Designing a two-helix binder for the Spo0A C-terminal domain

How does a small protein hold a surface that is greasy and charged at once? The target is the C-terminal domain of a sporulation initiation factor, Spo0A, from Bacillota. Spo0A is a regulator that helps bacteria commit to forming spores.

Target sequence: MNTVESLPFSLGIRTNYKGYYYLVDALTLIMEDENRLLSIGTELFPAIALKYQTDVRCIERNIRTVIKVCWESTACQKLQSISPYPLESPPTVGEFLDILFWHLVREKGTKKQKKRASGVKI

The site combines nonpolar and aromatic residues (Leu37, Leu38, Ile99, Phe101, Trp102) with acidic ones (Asp33, Glu34, Glu43, Glu95, Asp98). One basic residue, Arg106, sits at its edge, and a loop adds Pro84 and Tyr85. A binder must cover the greasy parts while giving the charges suitable partners.

The binder is a minibinder of 68 residues that meets this site with its first two helices.

Starting binder: DEEEKNRLRQELFRRFRREARREVKRNPKNRDKASKLFREFLEFLTNPDPTPEELEAAFEFFLPLLKQ

Computed backbone of the complex, before any changes:
């Protein structure tokens, strides 16, 4: 199970939710092209909706459901720990994707780049 | 204190995210620049000890770059 597939699981999001699969696909696409994070309604979700033969509203609704599942579970502590800012309420779909994206980038960058980049900060 | 500083981080992040998304809609050719700036701002926000003044200054530094 790769990091993109395991991250939602670590946040209490189980495979019995359609939103798990939508989220994994969203994160996969964002990691392939970070620009998709800034175009979720016009590019990201339409692509996922096409794959699952559904509409953007369904994609968004199912992701909001799993955000609520995470928020209401003990896994919320992990969501808070990876967020770049404290969360006073459940994040929006866009904010949730931002938080998970940032965690994946940092985790990937520190593991694969530290030998080459020496960890130099910008 | 720490609670106020964390609220400021959240507020500035939400504002920056909103402006970055708006810029991509207005100027799709700036997608790569907006994404890079968004990522750099996120990296700054994870700095463990910026002062409120440093947070505001970083926001004011990064925000105009979106519009170049």
């Amino acid at each position: 199970m790769n990091t993109v597939e395991s991250l939602p699981f670590s946040l209490g999001i189980r495979t019995n939710y359609k939103g798990y699969y939508y989220l994994v696909d969203a994160l996969t696409l964002i990691m392939e092209d970070e620009n998709r994070l800034l175009s979720i309604g016009t590019e990201l979700f339409p692509a996922i909706a096409l794959k699952y033969q559904t509409d953007v509203r369904c994609i968004e609704r199912n992701i909001r459901t799993v955000i609520k599942v995470c928020w209401e579970s003990t896994a919320c502590q992990k969501l808070q720990s990876i967020s770049p800012y404290p969360l006073e309420s459940p994040p929006t779909v866009g904010e949730f994707l931002d938080i998970l994206f940032w965690h994946l980038v940092r985790e990937k960058g520190t593991k694969k780049q530290k030998k080459r980049a020496s960890g130099v900060k910008i | 204190d720490e609670e106020e500083k964390n609220r400021l981080r959240q507020e500035l992040f939400r504002r920056f995210r909103r402006e970055a998304r708006r810029e991509v809609k207005r100027n799709p050719k700036n997608r790569d620049k907006a994404s890079k700036l968004f990522r750099e701002f996120l990296e700054f926000l994870t700095n463990p000890d910026p002062t409120p003044e440093e947070l505001e200054a970083a926001f004011e530094f990064f925000l105009p770059l979106l519009k170049q």

The structures and the outcomes below all come from computation, not from the bench, so read every effect on binding as a prediction. Each variant is compared with the template, meaning the best design so far.

1. Q: Arg31, on helix 2 of the binder, is basic. What does the replacement Arg31→Leu do?
A: Predicted binding is improved, and the variant becomes the template. In the start, Arg31 forms a salt bridge with the target's Glu43 and lies against its Asn35; Leu31 only grazes Glu43. The local contacts therefore don't explain the gain. The pose also shifts, so that binder Arg9 now rests on the target's Trp102 and binder Gln10 hydrogen-bonds to the backbone of Ile82. Those new contacts may compensate.

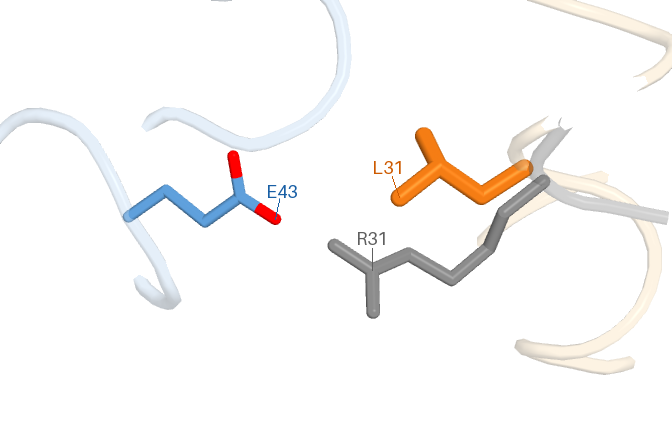
Arg31→Leu near the target's Glu43, with the old binder laid onto the new pose; the old side chain is gray, the new one orange and the target's residues blue. Each close-up shows one of several predicted models, with close polar atoms joined by dashes; the text goes by what most predictions agree on, which may be fewer bonds.

2. Q: Three replacements arrive together: Arg14→Ile on helix 1, with Ser35→Met and Leu42→Trp on helix 2. How does this variant compare?
A: It ranks far worse, and the template stays. In the template, Arg14 touches the target's Tyr85, Ser35 touches Asn35, and Leu42 sits against Glu34, Phe101 and Trp102. The model gives no trustworthy placement for the variant, so its new contacts can't be read. All three side chains change at once, and none can be singled out.

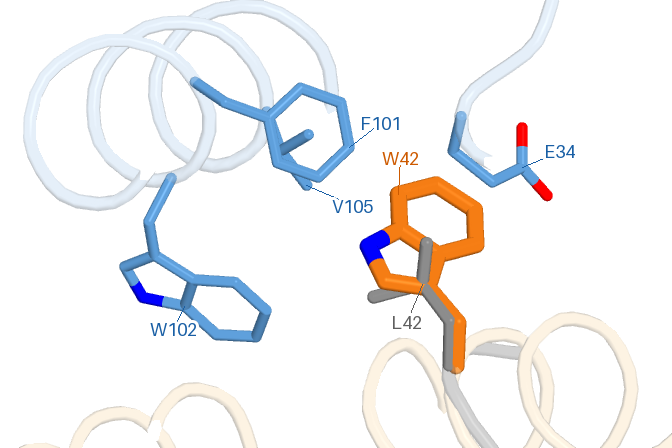
Leu42→Trp near the target's Glu34, Phe101, Trp102 and Val105, with the variant laid onto the earlier design's pose.

3. Q: Arg14 on helix 1 now changes alone, from basic to acidic: Arg14→Glu. What follows?
A: Predicted binding is much reduced, so the template is kept. Arg14 had rested against the target's Tyr85, and the variant has no reliably predicted pose to show what Glu14 does instead. A likely reason is charge: the target's Glu95 and Asp98 are close to this position, and a negative side chain would be repelled by them.

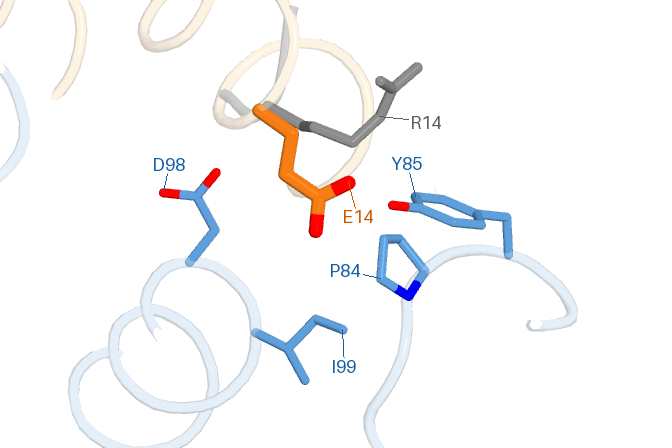
Arg14→Glu near the target's Pro84, Tyr85, Asp98 and Ile99, with the variant laid onto the earlier design's pose.

4. Q: The same position can also lose its charge altogether. What does Arg14→Met do?
A: This replacement is predicted to improve binding by a large margin, and it is carried forward. Where Arg14 met only the target's Tyr85, Met14 reaches Pro84, Glu95, Asp98 and Ile99. Its long, nonpolar side chain probably suits Pro84 and Ile99, and it brings no negative charge near the two acids.

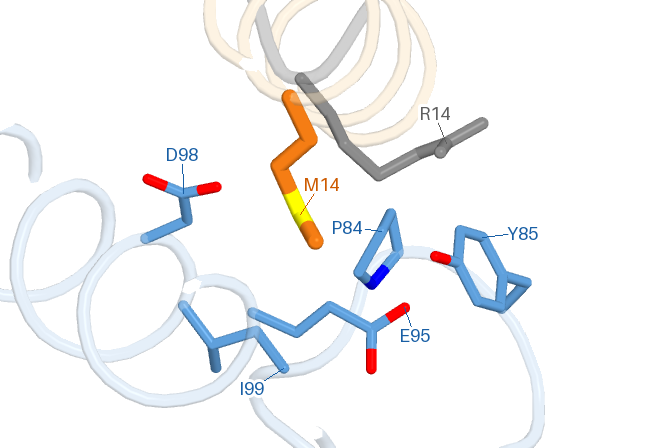
Arg14→Met among the target's Pro84, Tyr85, Glu95, Asp98 and Ile99.

5. Q: Consider Phe13→Tyr on helix 1 plus Leu31→Phe and Leu45→Glu on helix 2. Does the set help?
A: No; the variant ranks far worse and is dropped. Tyr13 gains a hydrogen bond to the target's Asp98 and still covers Phe101 and Trp102, but it loses Leu37. Phe31 makes only glancing contacts, as Leu31 did. Glu45 still lies against Trp102, though an acidic group is probably a poorer match for that ring than leucine. The three effects can't be separated.

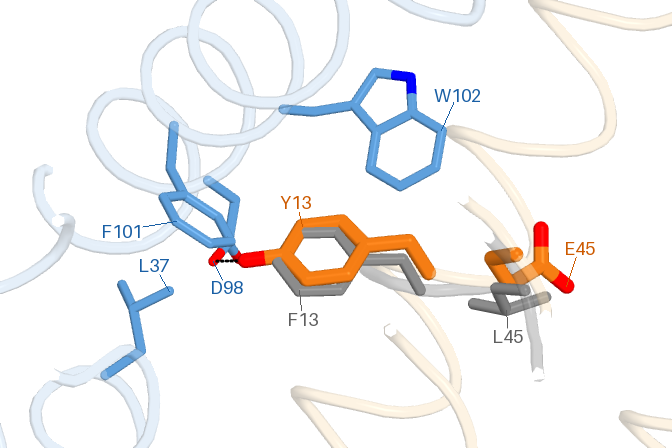
Phe13→Tyr and Leu45→Glu near the target's Leu37, Asp98, Phe101 and Trp102.

6. Q: Arg39, on helix 2, is exchanged for the other common basic residue: Arg39→Lys. What changes?
A: Predicted binding is essentially unchanged, and the template stays. Arg39 forms salt bridges with the target's Asp33 and Glu34, while Lys39 only brushes Glu34 and Asn35. The loss of those defined pairings looks costly, yet the ranking holds. Perhaps keeping a positive charge near the two acids is enough.

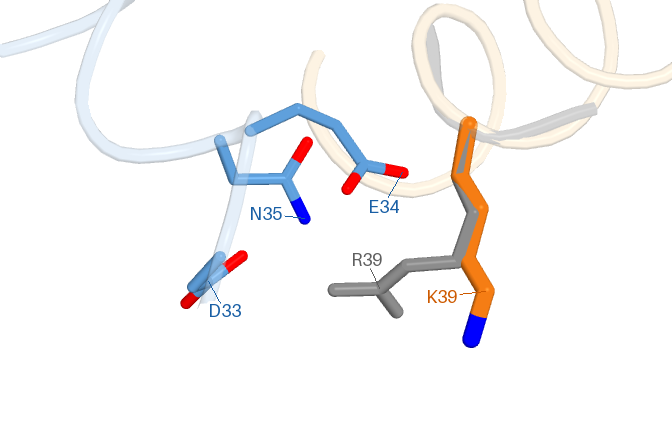
Arg39→Lys near the target's Asp33, Glu34 and Asn35.

7. Q: What if Gln10→Arg on helix 1 is combined with Leu42→Tyr and Thr46→Ile on helix 2?
A: This variant ranks far worse, so the template is retained. The binder settles into a different pose. Arg10 gives up Gln10's hydrogen bond to the backbone of the target's Ile82, and instead pairs with Glu95 and hydrogen-bonds around Ser89 and Pro90. Tyr42 keeps Trp102 but loses Glu34 and Phe101, and Ile46 moves onto Pro84. New polar contacts evidently don't guarantee a better prediction, and the fault can't be assigned to one replacement.

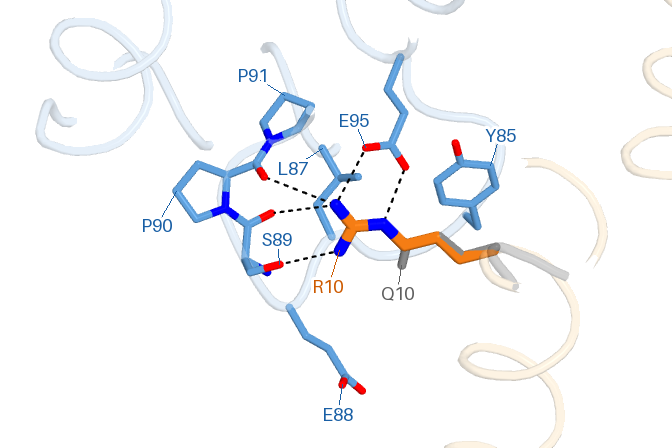
Gln10→Arg near the target's Tyr85, Leu87, Glu88, Ser89, Pro90, Pro91 and Glu95, with the old binder laid onto the new pose.

8. Q: Asn6, near the start of helix 1, becomes acidic: Asn6→Asp. Is that noticeable?
A: Hardly: the variant ranks about level with the template, which stays. Asn6 rests against the target's Arg106, and Asp6 forms a salt bridge with it. The opposite charges match, but the extra pairing brings no clear predicted gain by itself.

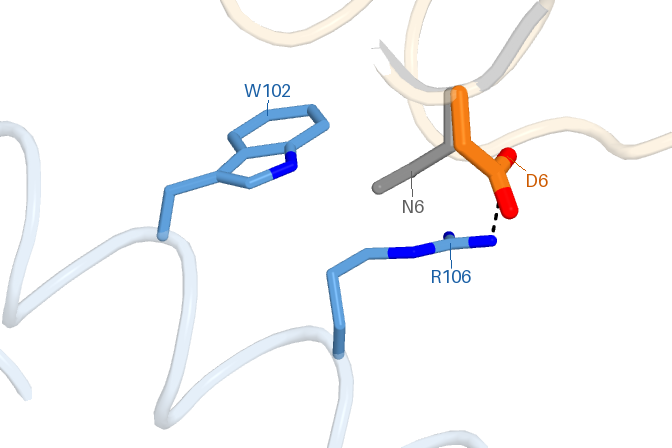
Asn6→Asp near the target's Trp102 and Arg106.

9. Q: Arg17, in the middle of helix 1, loses its charge in Arg17→Ile. What is the result?
A: Predicted binding is about the same, and the template is kept. Arg17 has a salt bridge with the target's Asp98 and a hydrogen bond to the backbone of Leu37. Ile17 keeps only the contacts with Leu37 and Leu38. Binder Arg21, however, takes up both lost polar interactions, which may be why the replacement costs so little.

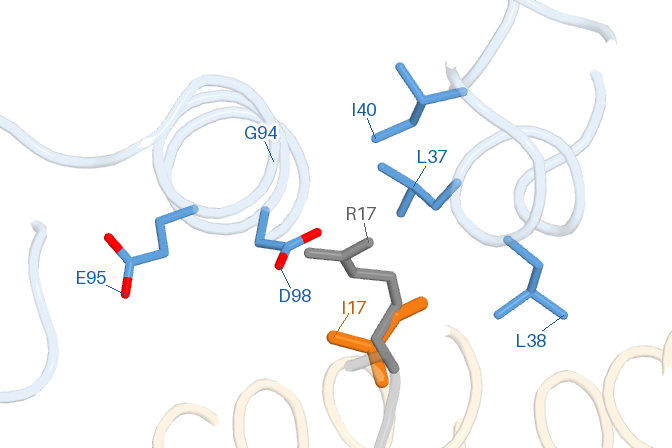
Arg17→Ile near the target's Leu37, Leu38, Ile40, Gly94, Glu95 and Asp98.

10. Q: Position 39 on helix 2 is revisited, this time with an aromatic side chain: Arg39→Tyr. How does it fare?
A: It is predicted to impair binding severely, and the template stays. The salt bridges from Arg39 to the target's Asp33 and Glu34 disappear, leaving Tyr39 with a slight touch on Glu34. Binder Met14 also loses its contact with Glu95. Lysine was tolerated here, so the missing positive charge is a plausible cause.

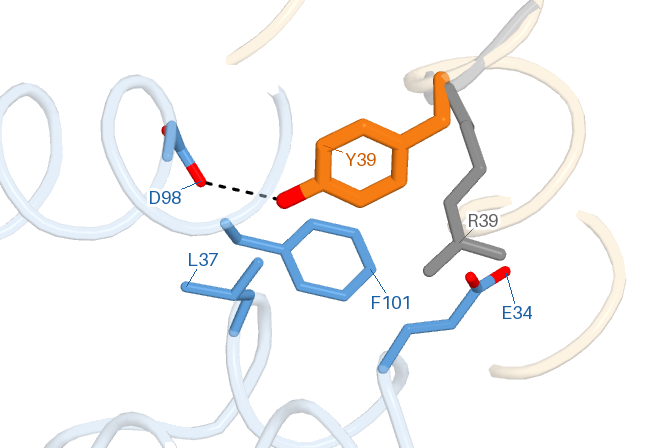
Arg39→Tyr near the target's Glu34, Leu37, Asp98 and Phe101, with the old binder laid onto the new pose.

11. Q: Ser35, on helix 2, is small and polar. What happens with the larger polar side chain of Ser35→Asn?
A: The variant ranks far worse and is not carried forward. Ser35 simply lies against the target's Asn35. The new Asn35 of the binder hydrogen-bonds to that same target residue and also touches Glu34. On paper this is a richer set of contacts, so the contacts don't explain the drop.

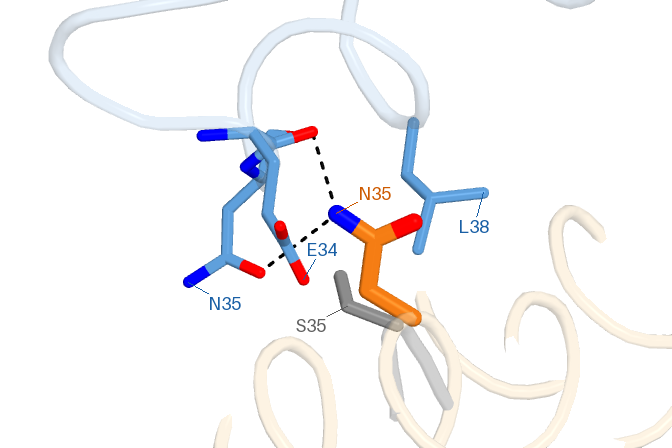
Ser35→Asn near the target's Glu34, Asn35 and Leu38, with the old binder laid onto the new pose.

12. Q: Asn6→Asp returns, now joined on helix 2 by Leu42→Phe plus Thr46→Gln. What does the trio do?
A: Predicted binding is improved, and all three replacements enter the template. Asp6 again pairs with the target's Arg106. Phe42 keeps Leu42's contacts with Glu34, Phe101 and Trp102 and adds Val105. Gln46 hydrogen-bonds to Arg106, where Thr46 had only grazed Trp102 and Val105. Asn6→Asp alone made no real difference, so the gain probably needs one or both of the others, but which one is unresolved.

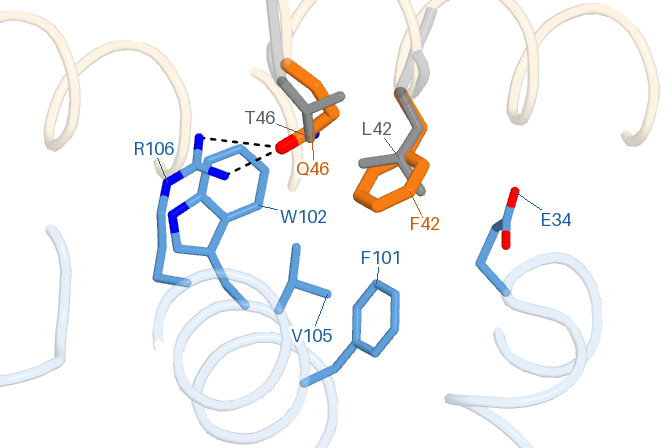
Leu42→Phe and Thr46→Gln near the target's Glu34, Phe101, Trp102, Val105 and Arg106.

13. Q: Leu45, on helix 2, takes on a positive charge in Leu45→Arg. What comes of it?
A: Predicted binding is much reduced, and the template stays. Leu45 covers the target's Trp102, whereas Arg45 finds no lasting partner on the target. The pose shifts as well: binder Asp6 loses Arg106 and binder Arg9 loses Trp102. A nonpolar side chain probably suits this spot better than a charged one.

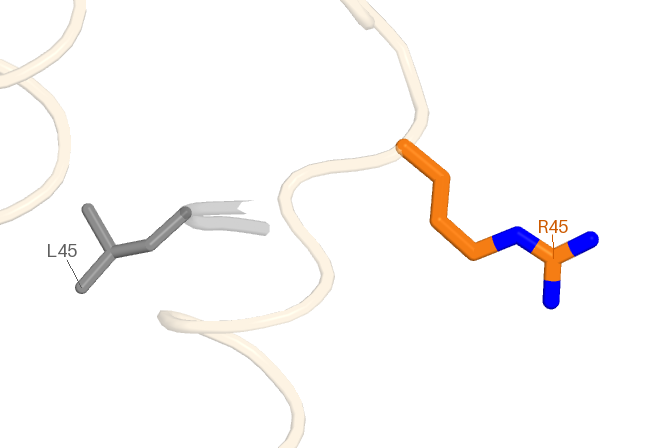
Leu45→Arg, with the old binder laid onto the new pose and no target residue close enough to be drawn.

14. Q: Glu11, on helix 1, is cut back to a small nonpolar residue: Glu11→Ala. Does it matter?
A: Predicted binding is about the same, so the template is kept. Glu11 touches the target's Pro84; Ala11 still does, and meets Tyr85 too. The acidic group has no charged partner on the target, which may be why it can be spared.

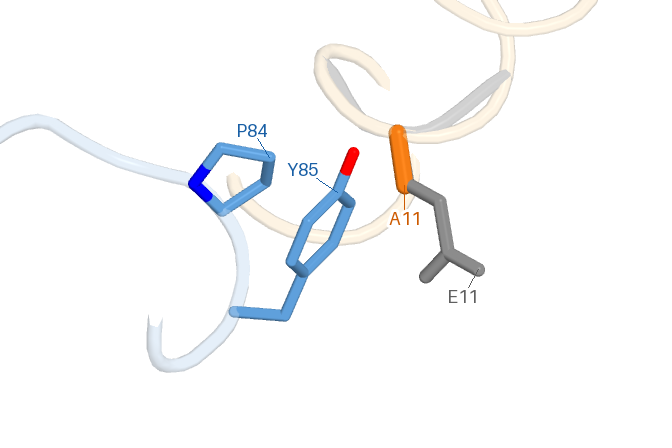
Glu11→Ala near the target's Pro84 and Tyr85.

15. Q: Three helix 1 positions change together: Arg7→Trp plus Gln10→Glu plus Met14→Gln. What is the outcome?
A: The variant ranks far worse, and the template holds. There, Arg7 touches the target's Pro84, Gln10 hydrogen-bonds to the backbone of Ile82, and Met14 covers Pro84, Glu95, Asp98 and Ile99. No dependable pose is predicted for the variant, so the fate of these contacts is unknown, and so is each replacement's share of the loss.

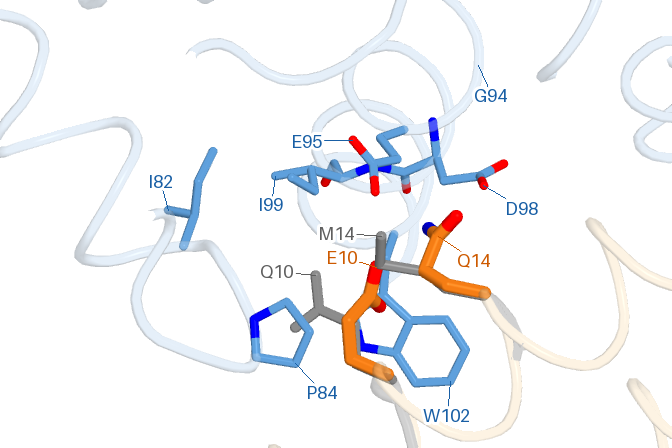
Met14→Gln and Gln10→Glu near the target's Ile82, Pro84, Gly94, Glu95, Asp98, Ile99 and Trp102, with the variant laid onto the earlier design's pose.

16. Q: Met14→Arg restores the original side chain on helix 1, alongside Ser35→Pro and Gln46→Leu on helix 2. Where does this land?
A: Far below the template in predicted binding, so it is not adopted. Arg14 makes only light contact with the target's Tyr85, Glu95 and Asp98, losing Pro84 and Ile99. Leu46 trades the hydrogen bond to Arg106 for contact with Trp102. Pro35 still touches Asn35, but proline is generally a poor fit inside a helix, which may contribute. The shares can't be divided.

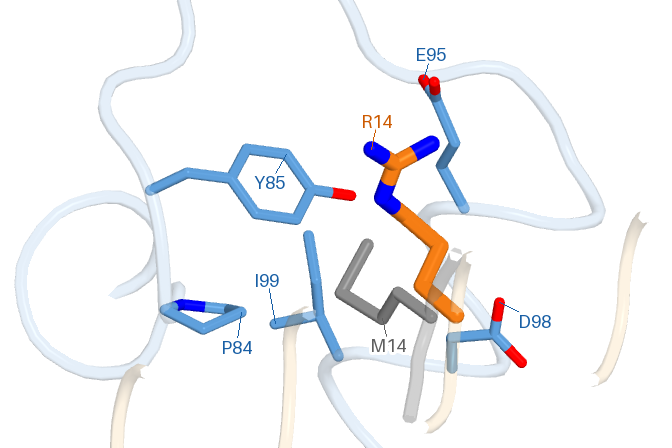
Met14→Arg near the target's Pro84, Tyr85, Glu95, Asp98 and Ile99.

The best design overall is the template set by Asn6→Asp plus Leu42→Phe plus Thr46→Gln, which also carries Arg31→Leu and Arg14→Met. It is predicted to bind far better than the start.

Final binder: DEEEKDRLRQELFMRFRREARREVKRNPKNLDKASKLFREFFEFLQNPDPTPEELEAAFEFFLPLLKQ

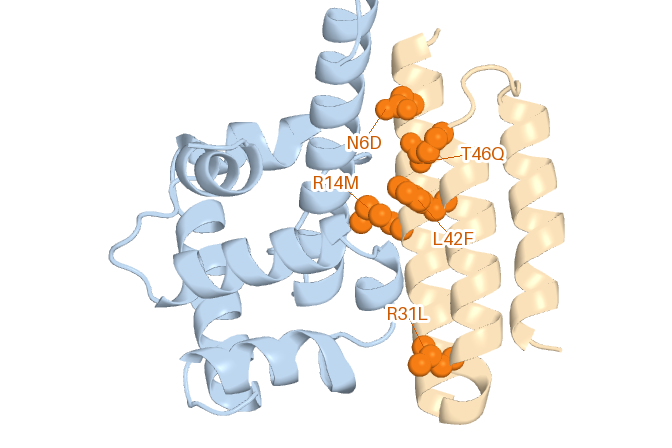
The whole final complex, with the target pale blue, the binder pale orange, and the side chains that differ from the start as orange spheres.

What does this target want from a binder? The predictions favor a nonpolar core with charges placed around it. On helix 1, position 14 carries much of the interface and favors methionine. Glutamate alone does badly there, while isoleucine, glutamine and arginine fell short only in company. Phe13 and Gln10 are best left in place, though their replacements were never tested alone.

On helix 2, position 45 favors leucine against the target's Trp102, and arginine there is best avoided. Position 42 appears to suit phenylalanine, and position 46 glutamine, which can reach Arg106; both came in a joint gain, so some doubt remains. Position 39 needs a positive charge facing Asp33 and Glu34, from arginine or lysine. Position 35 favors serine, and asparagine is to be avoided even though it makes more contacts. Position 31 does better with leucine than with arginine.

Some positions leave room for choice: asparagine or aspartate at 6, glutamate or alanine at 11, arginine or isoleucine at 17. The broader lesson is to judge a side chain by its whole setting, because an added hydrogen bond or salt bridge did not reliably bring a better prediction.